# Replacements in a nanobody designed against a PqqD family protein

The target was a PqqD family protein from Sphingobacterium.

Target sequence: MRLRKDLEVRQVGEDYVIIEPDQGMMDFSKVYTLNETAAWLWNSLKNTDFTVDDVVKLLMEEYELSDNDHKTVEADAENLIAIFKKNNLLAED

Starting nanobody (numbered sequentially, not by an antibody scheme): QVQLVESGGGPVEAGGSLRLSCAASGRTSRFFAMAWFRQAPGKEREFLSVLFFDIGVTSIADSVKGRFTMSRDPAKITVYLQMNGLKPEDTAVYYCAASRTRRRRGSKTGEAYDDWGQGTQVTVSS

Backbone model:
């Protein structure tokens, strides 16, 4: 799967947001707020073809997690991907 | 100006249960992680658990896995440590710690944390 190439993460104060583009303007009715970790993942995965397992590996390394945490991290990664799909943030196949 | 206040410690019989709470005063700050540590007299500080707020993941030390569970109040900056099957060797001062920013290292040794509570005593009698 891939992230949409036409989207960018922007930092607004302490928040991270993605604003849907509309003909060279921002559509403020379509703002998606990301936490710090989701923003970091977006930038790490941008321009890559990735799987749920790739997300799990990034999280496991970033948070110093062990194999004992793998099931929990996998569930979180799947939930994040589901949110990305629901909000139309993934590129179409 | 964030203060962490632990509560719920005290005496308990072996095999018993306790639930510790750690509340942050001044809700104005967002935390990246909160953790539980303990220190018994004459021993080094021991990592017990950490919760990363962004991903909701909890990591538990092998020494207490299956007996201790960390959780949070979804509406407040408050975390809990549920301790079941308590043993005399669990006797220690239990500390809450918090990090306000993302850190890559030191979550299990304590270096990642900016704020520490004063601790709450847990005493398990045989």
């Amino acid at each position: 799967m891939r992230l949409r190439k036409d989207l960018e993460v922007r930092q607004v104060g302490e928040d991270y947001v993605i604003i849907e583009p509309d003909q060279g303007m921002m559509d403020f009715s379509k703002v998606y707020t990301l936490n710090e970790t989701a923003a970091w993942l977006w930038n790490s995965l941008k321009n890559t073809d990735f799987t749920v397992d790739d997300v799990v590996k990034l999280l496991m390394e970033e948070y110093e997690l062990s194999d004992n945490d793998h099931k929990t991290v996998e569930a979180d990664a799947e939930n994040l991907i589901a949110i990305f799909k629901k909000n139309n943030l993934l590129a179409e196949d | 100006q964030v203060q962490l206040v632990e509560s719920g410690g005290g005496p308990v019989e072996a095999g018993g249960s306790l639930r510790l709470s750690c509340a942050a005063s001044g809700r104005t700050s967002r935390f990246f992680a909160m953790a539980w540590f303990r220190q018994a007299p004459g021993k080094e500080r021991e990592f017990l658990s950490v919760l990363f707020f962004d991903i909701g993941v909890t990591s538990i030390a092998d020494s207490v896995k299956g007996r201790f569970t960390m959780s949070r109040d979804p509406a407040k900056i408050t975390v809990y440590l549920q301790m079941n099957g308590l043993k005399p060797e669990d006797t220690a001062v239990y500390y809450c710690a918090a990090s306000r920013t993302r850190r890559r290292r030191g979550s299990k040794t304590g270096e990642a944390y900016d704020d520490w509570g004063q601790g709450t005593q847990v005493t398990v009698s045989s």

All structures and binding effects described here were predicted by computation, and none was measured.

## 1. F52H

In short, F52H was predicted to worsen binding relative to the reference (the best design so far, here the starting nanobody). In CDR2, F52 had rested against target Y63, whereas the histidine variant could not be placed reliably. A smaller, more polar ring may have suited the tyrosine less well.

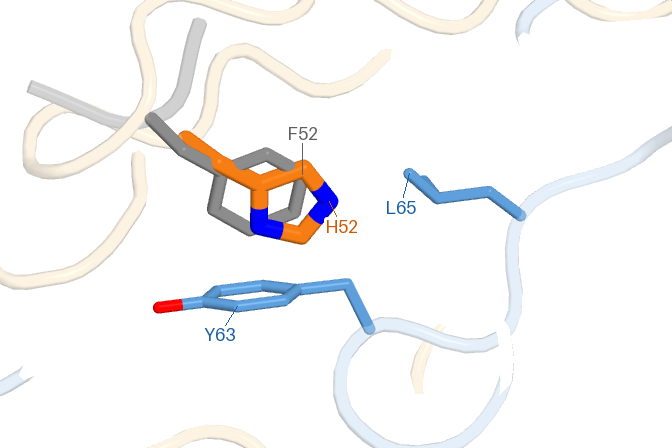
F52H near target Y63 and L65, with the old side chain in gray, the new one in orange and target residues in blue. Only one of the repeated predictions is pictured each time, with dashes for its possible hydrogen bonds; only those that persist from model to model count as bonds in the text.

## 2. F52L+V57P

With F52L+V57P in place, predicted engagement was far poorer than for the reference. F52 had contacted target Y63, and its CDR2 neighbor V57 had covered target T72 and V73. No dependable complex emerged. Leucine removed an aromatic ring and proline a backbone NH, and either loss could have contributed.

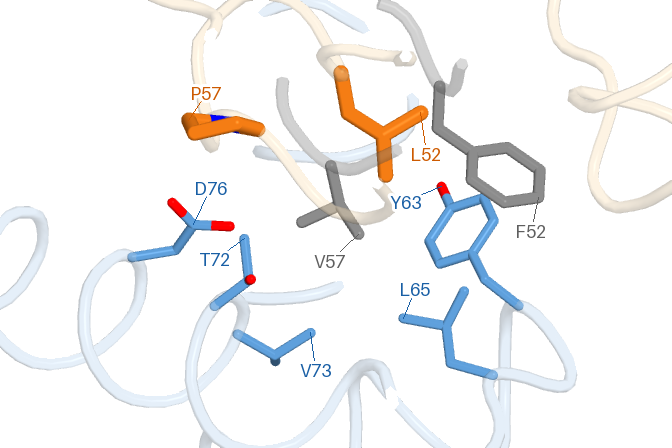
F52L+V57P with target Y63, L65, T72, V73 and D76.

## 3. F52I+I55N

Computed binding for F52I+I55N was much weaker. Both original CDR2 residues had lain against target Y63, with I55 also reaching target T37 and D76. The new arrangement was uncertain, but the pair plausibly stripped nonpolar cover from the tyrosine.

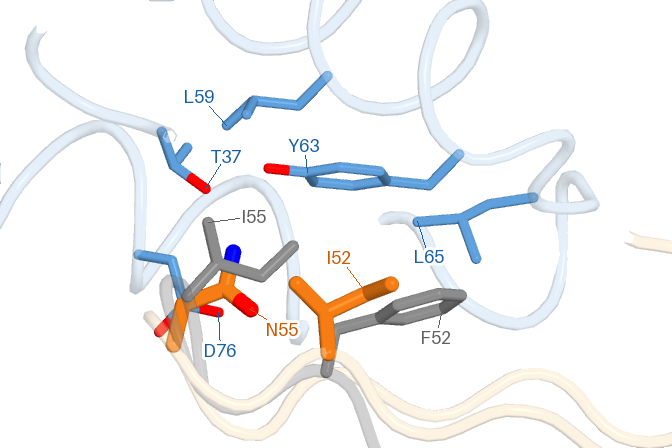
F52I+I55N among target T37, L59, Y63, L65 and D76.

## 4. F32P

The predicted result of F32P was worse binding. In CDR1, F32 had also leaned on target Y63, while proline made no persistent contact. Binder D54 and R104 gained contacts with that tyrosine, but D54 lost a hydrogen bond to the target T37 backbone, and binder R102 lost its salt bridge to target E62. The disturbance thus appeared to spread beyond CDR1.

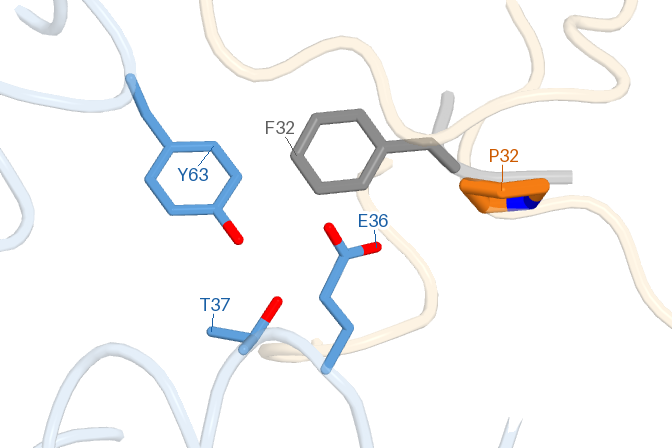
F32P beside target E36, T37 and Y63.

## 5. D54G+R104N

Carrying D54G+R104N, the nanobody was predicted to engage the target far less well. D54 in CDR2 had hydrogen-bonded to target N35 and to both the backbone and side chain of target T37. R104 in CDR3 had formed a salt bridge with target E62. The variant had no reliable binding mode, and the effects of removing the two charged groups could not be separated.

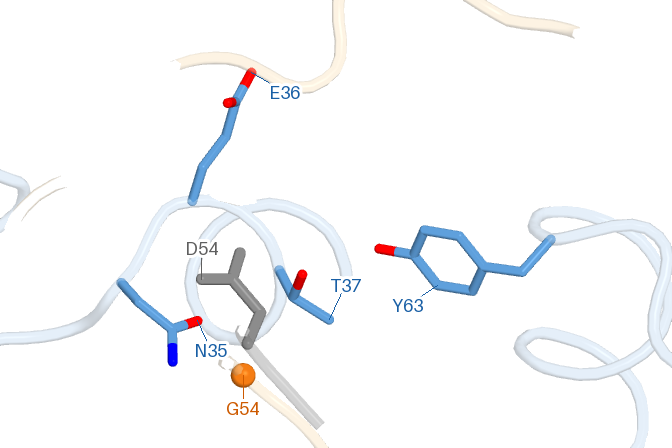
D54G with target N35, E36, T37 and Y63.

## 6. V57T+S107V

For V57T+S107V, the computed binding was weaker. Binder T57 stayed against target T72 and gained a hydrogen bond to target D76, but lost contact with target V73. In CDR3, V107 kept the backbone hydrogen bond to target E64 but lacked the hydroxyl for a second. Either loss may have outweighed the new bond.

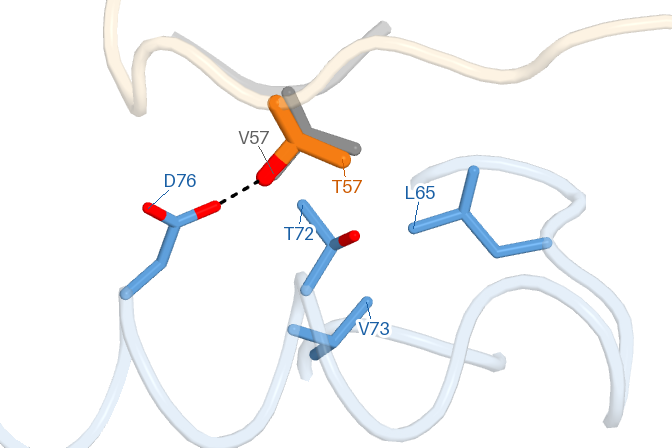
V57T near target L65, T72, V73 and D76.

## 7. D54E+S107T

In brief, D54E+S107T left predicted binding about the same, and the reference was retained. Binder E54 preserved the hydrogen bonds to target N35 and T37 and added one to the target E36 backbone. Binder T107 kept both bonds to target E64, and binder R30 gained a salt bridge with target E14. Conserving the carboxylate and hydroxyl probably explained the tolerance.

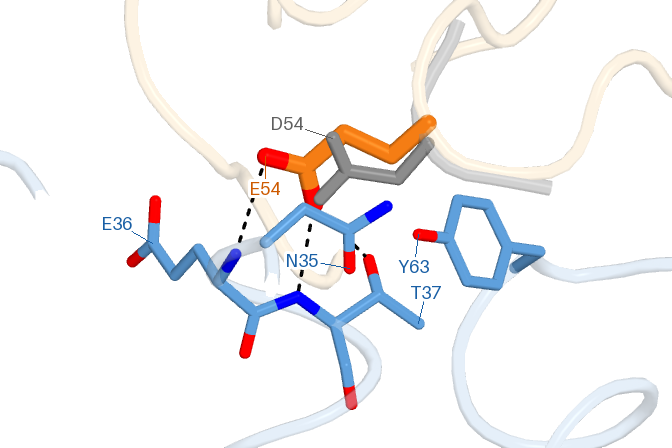
D54E alongside target N35, E36, T37 and Y63.

## 8. D54G+R104K

With D54G+R104K, modelled engagement fell far below that of the reference, and the complex was poorly defined. Lysine retained the charge with which binder R104 had paired with target E62, yet the loss was large, as in design 5. This pointed to the hydrogen bonds of binder D54 around target T37, although D54G was never tested alone.

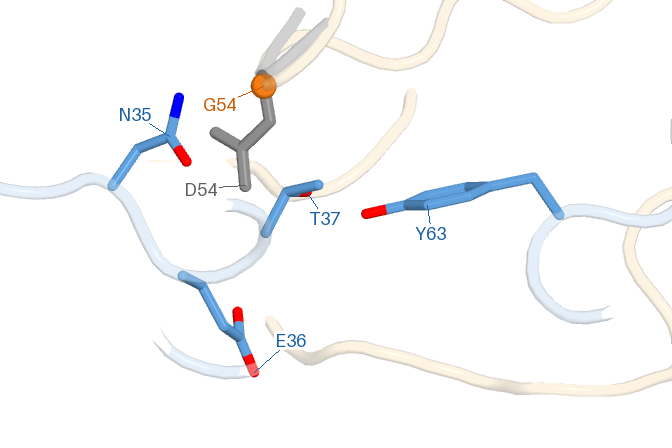
D54G facing target N35, E36, T37 and Y63.

## 9. D54S+R102D

For D54S+R102D, weaker binding was computed, with no trustworthy placement. In CDR3, R102 had formed salt bridges with target E36 and E62, which would be expected to repel aspartate. Serine also removed the binder carboxylate beside target T37.

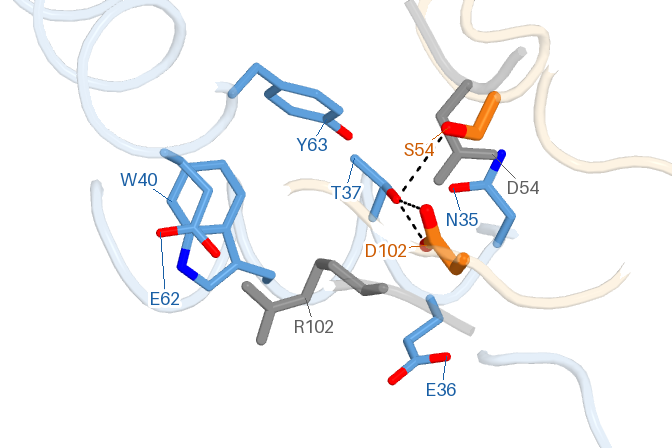
D54S+R102D with target N35, E36, T37, W40, E62 and Y63.

## 10. F32L+G106A

For F32L+G106A, the prediction was poorer binding. Binder F32 had touched target Y63, and the backbone of G106 in CDR3 had bonded to target E64. The new contacts could not be assigned, so the missing ring and a stiffer loop both remained possible causes.

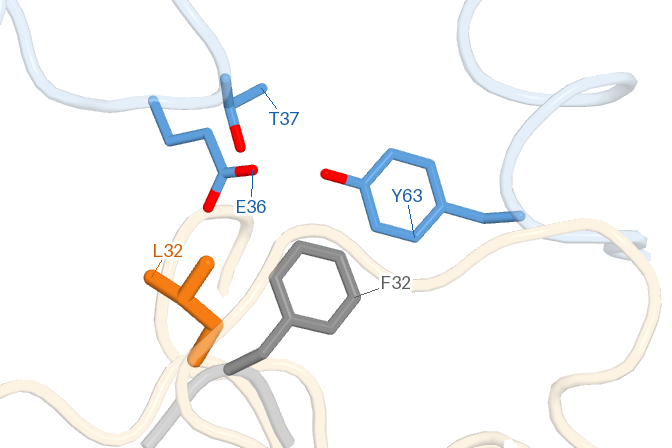
F32L near target E36, T37 and Y63.

## 11. G56S+T101S

With G56S+T101S in place, predicted engagement improved, and this design became the reference. Neither original residue had contacted the target consistently. S56 in CDR2 now hydrogen-bonded to target D76 through both backbone and side chain, whereas S101 in CDR3 only grazed target E36. Binder V57 gained contacts with target L65 and D69, while binder I55 left target T37. A carboxylate readily accepts paired hydrogen bonds, making S56 a plausible contributor, though it was not isolated.

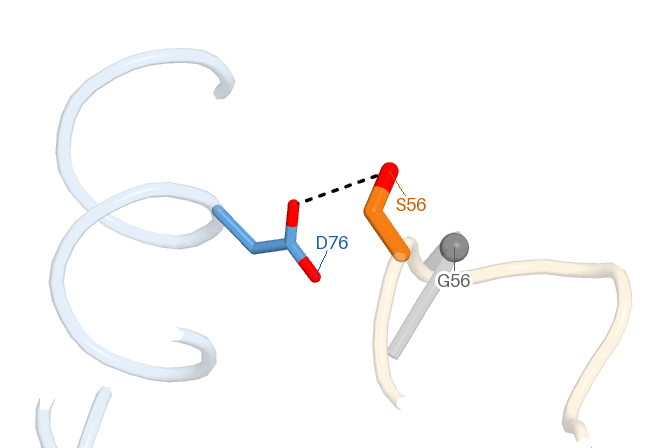
G56S beside target D76.

## 12. S59N+G106R

Computed binding for S59N+G106R was weaker than for the new reference. Binder S59 in CDR2 and G106 had hydrogen-bonded to target D69 and E64, respectively, and their successors made only glancing contacts. Binder S107 also lost its side-chain bond to target E64. A new salt bridge from binder R105 to target E62 apparently did not compensate.

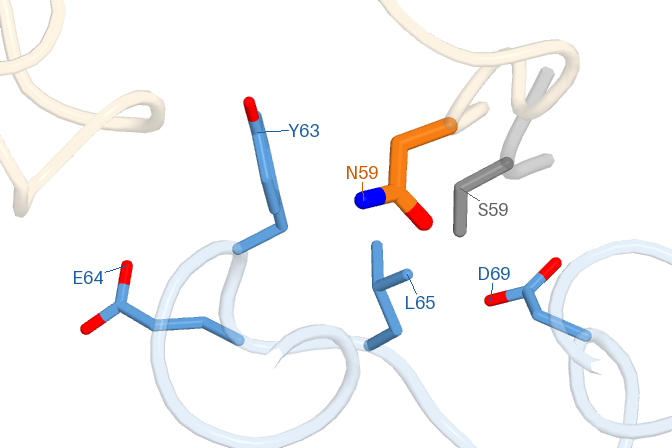
S59N with target Y63, E64, L65 and D69.

## 13. V57T

Put simply, V57T was predicted to improve binding, and it was carried forward. Like valine, threonine sat against target L65, D69 and V73. It added hydrogen bonds to the backbones of target T72 and V73 and the side chains of target T72 and D76. Its branched shape and hydroxyl seemed to suit this partly polar surface. The contrast with design 6 could have reflected S107V there or binder S56 and S101 here.

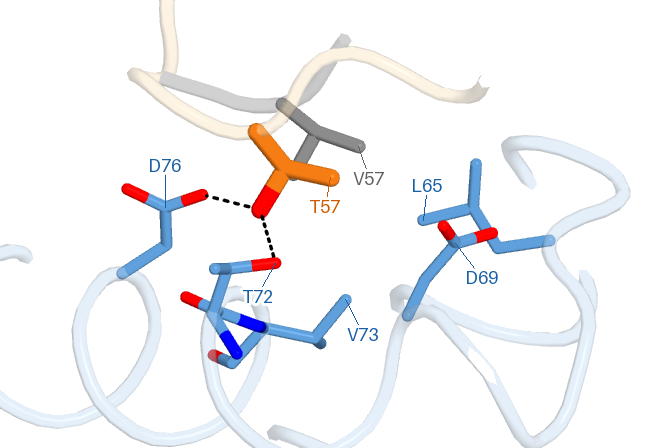
V57T among target L65, D69, T72, V73 and D76.

## 14. G106R+S107F

With G106R+S107F added, the target was predicted to be better engaged, and the design became the reference. Binder R106 gave up glycine's backbone bond and merely brushed target E64, while F107 kept only its backbone bond to that residue. Binder S59 lost its bond to target D69. Elsewhere, binder F32 gained contact with target E36, and binder R102 with target Y63. The local contacts did not explain the gain. Added positive charge near an acidic surface, or a shifted loop, may have helped.

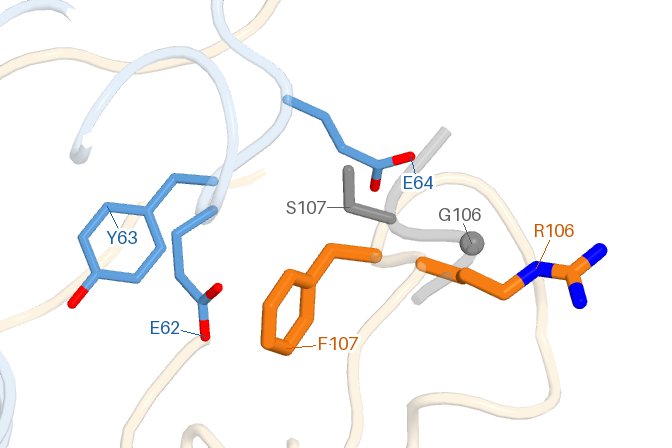
G106R+S107F near target E62, Y63 and E64.

## 15. R30D+R102H

For R30D+R102H, much weaker binding was computed. In CDR1, R30 had bonded to the target E14 backbone and formed a salt bridge with target D15, whereas aspartate put a like charge near E14. Binder R102 had spanned target E36, W40 and Y63 and paired with E62, while histidine scarcely reached E36. Both replacements probably eroded charge complementarity.

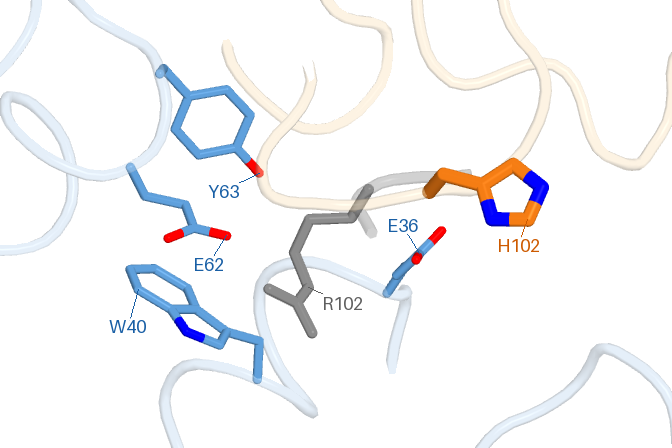
R102H with target E36, W40, E62 and Y63.

## 16. S56G+R106G

The predicted outcome of S56G+R106G was far worse binding. Binder G106 recovered its backbone bond to target E64, and several other early hydrogen bonds returned. However, binder position 56 lost both bonds to target D76, and binder T57 slipped off target L65 and D69. This was consistent with an important role for S56, although removing the arginine could also have mattered.

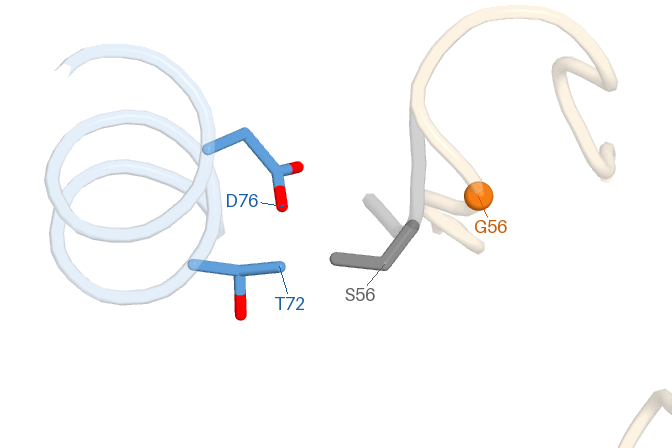
S56G beside target T72 and D76.

## The final design and what the predictions favored

Design 14 was the best overall. It carried G56S+V57T+T101S+G106R+S107F and was predicted to bind far better than the starting nanobody, with a confidently modelled interface.

Final sequence: QVQLVESGGGPVEAGGSLRLSCAASGRTSRFFAMAWFRQAPGKEREFLSVLFFDISTTSIADSVKGRFTMSRDPAKITVYLQMNGLKPEDTAVYYCAASRSRRRRRFKTGEAYDDWGQGTQVTVSS

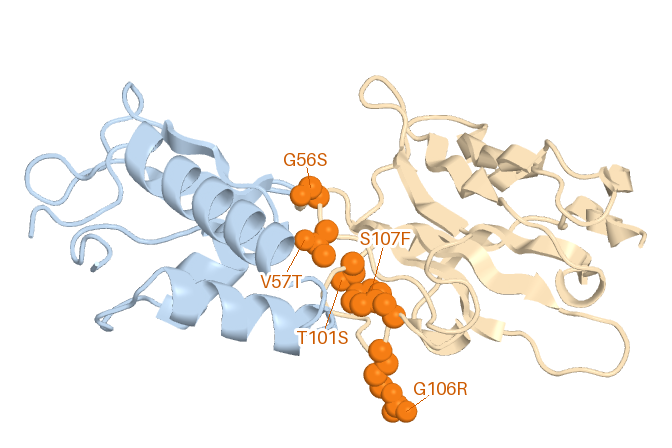
The final complex, with the target in pale blue, the binder in pale orange and side chains that differ from the start as orange spheres.

The predictions favored a nonpolar surround for target Y63, supplied by binder F32, F52 and I55. They also favored a carboxylate at binder position 54 beside target T37, and small hydroxyl-bearing residues at positions 56 and 57 facing target D76. Of the retained replacements, only V57T showed its predicted benefit alone. Around this core, binder R30, R102 and R105 paired with target D15 and E62, while the backbone at binder position 107 held target E64. Binder R106 and F107 were favored as a pair.

By the same predictions, the changes to avoid were replacing the phenylalanines at binder positions 32 and 52, placing glycine at 54 or 56, and exchanging the arginines at 30 and 102 for acidic or shorter residues, although much of this evidence came from paired replacements. A new hydrogen bond or salt bridge did not by itself ensure better predicted binding.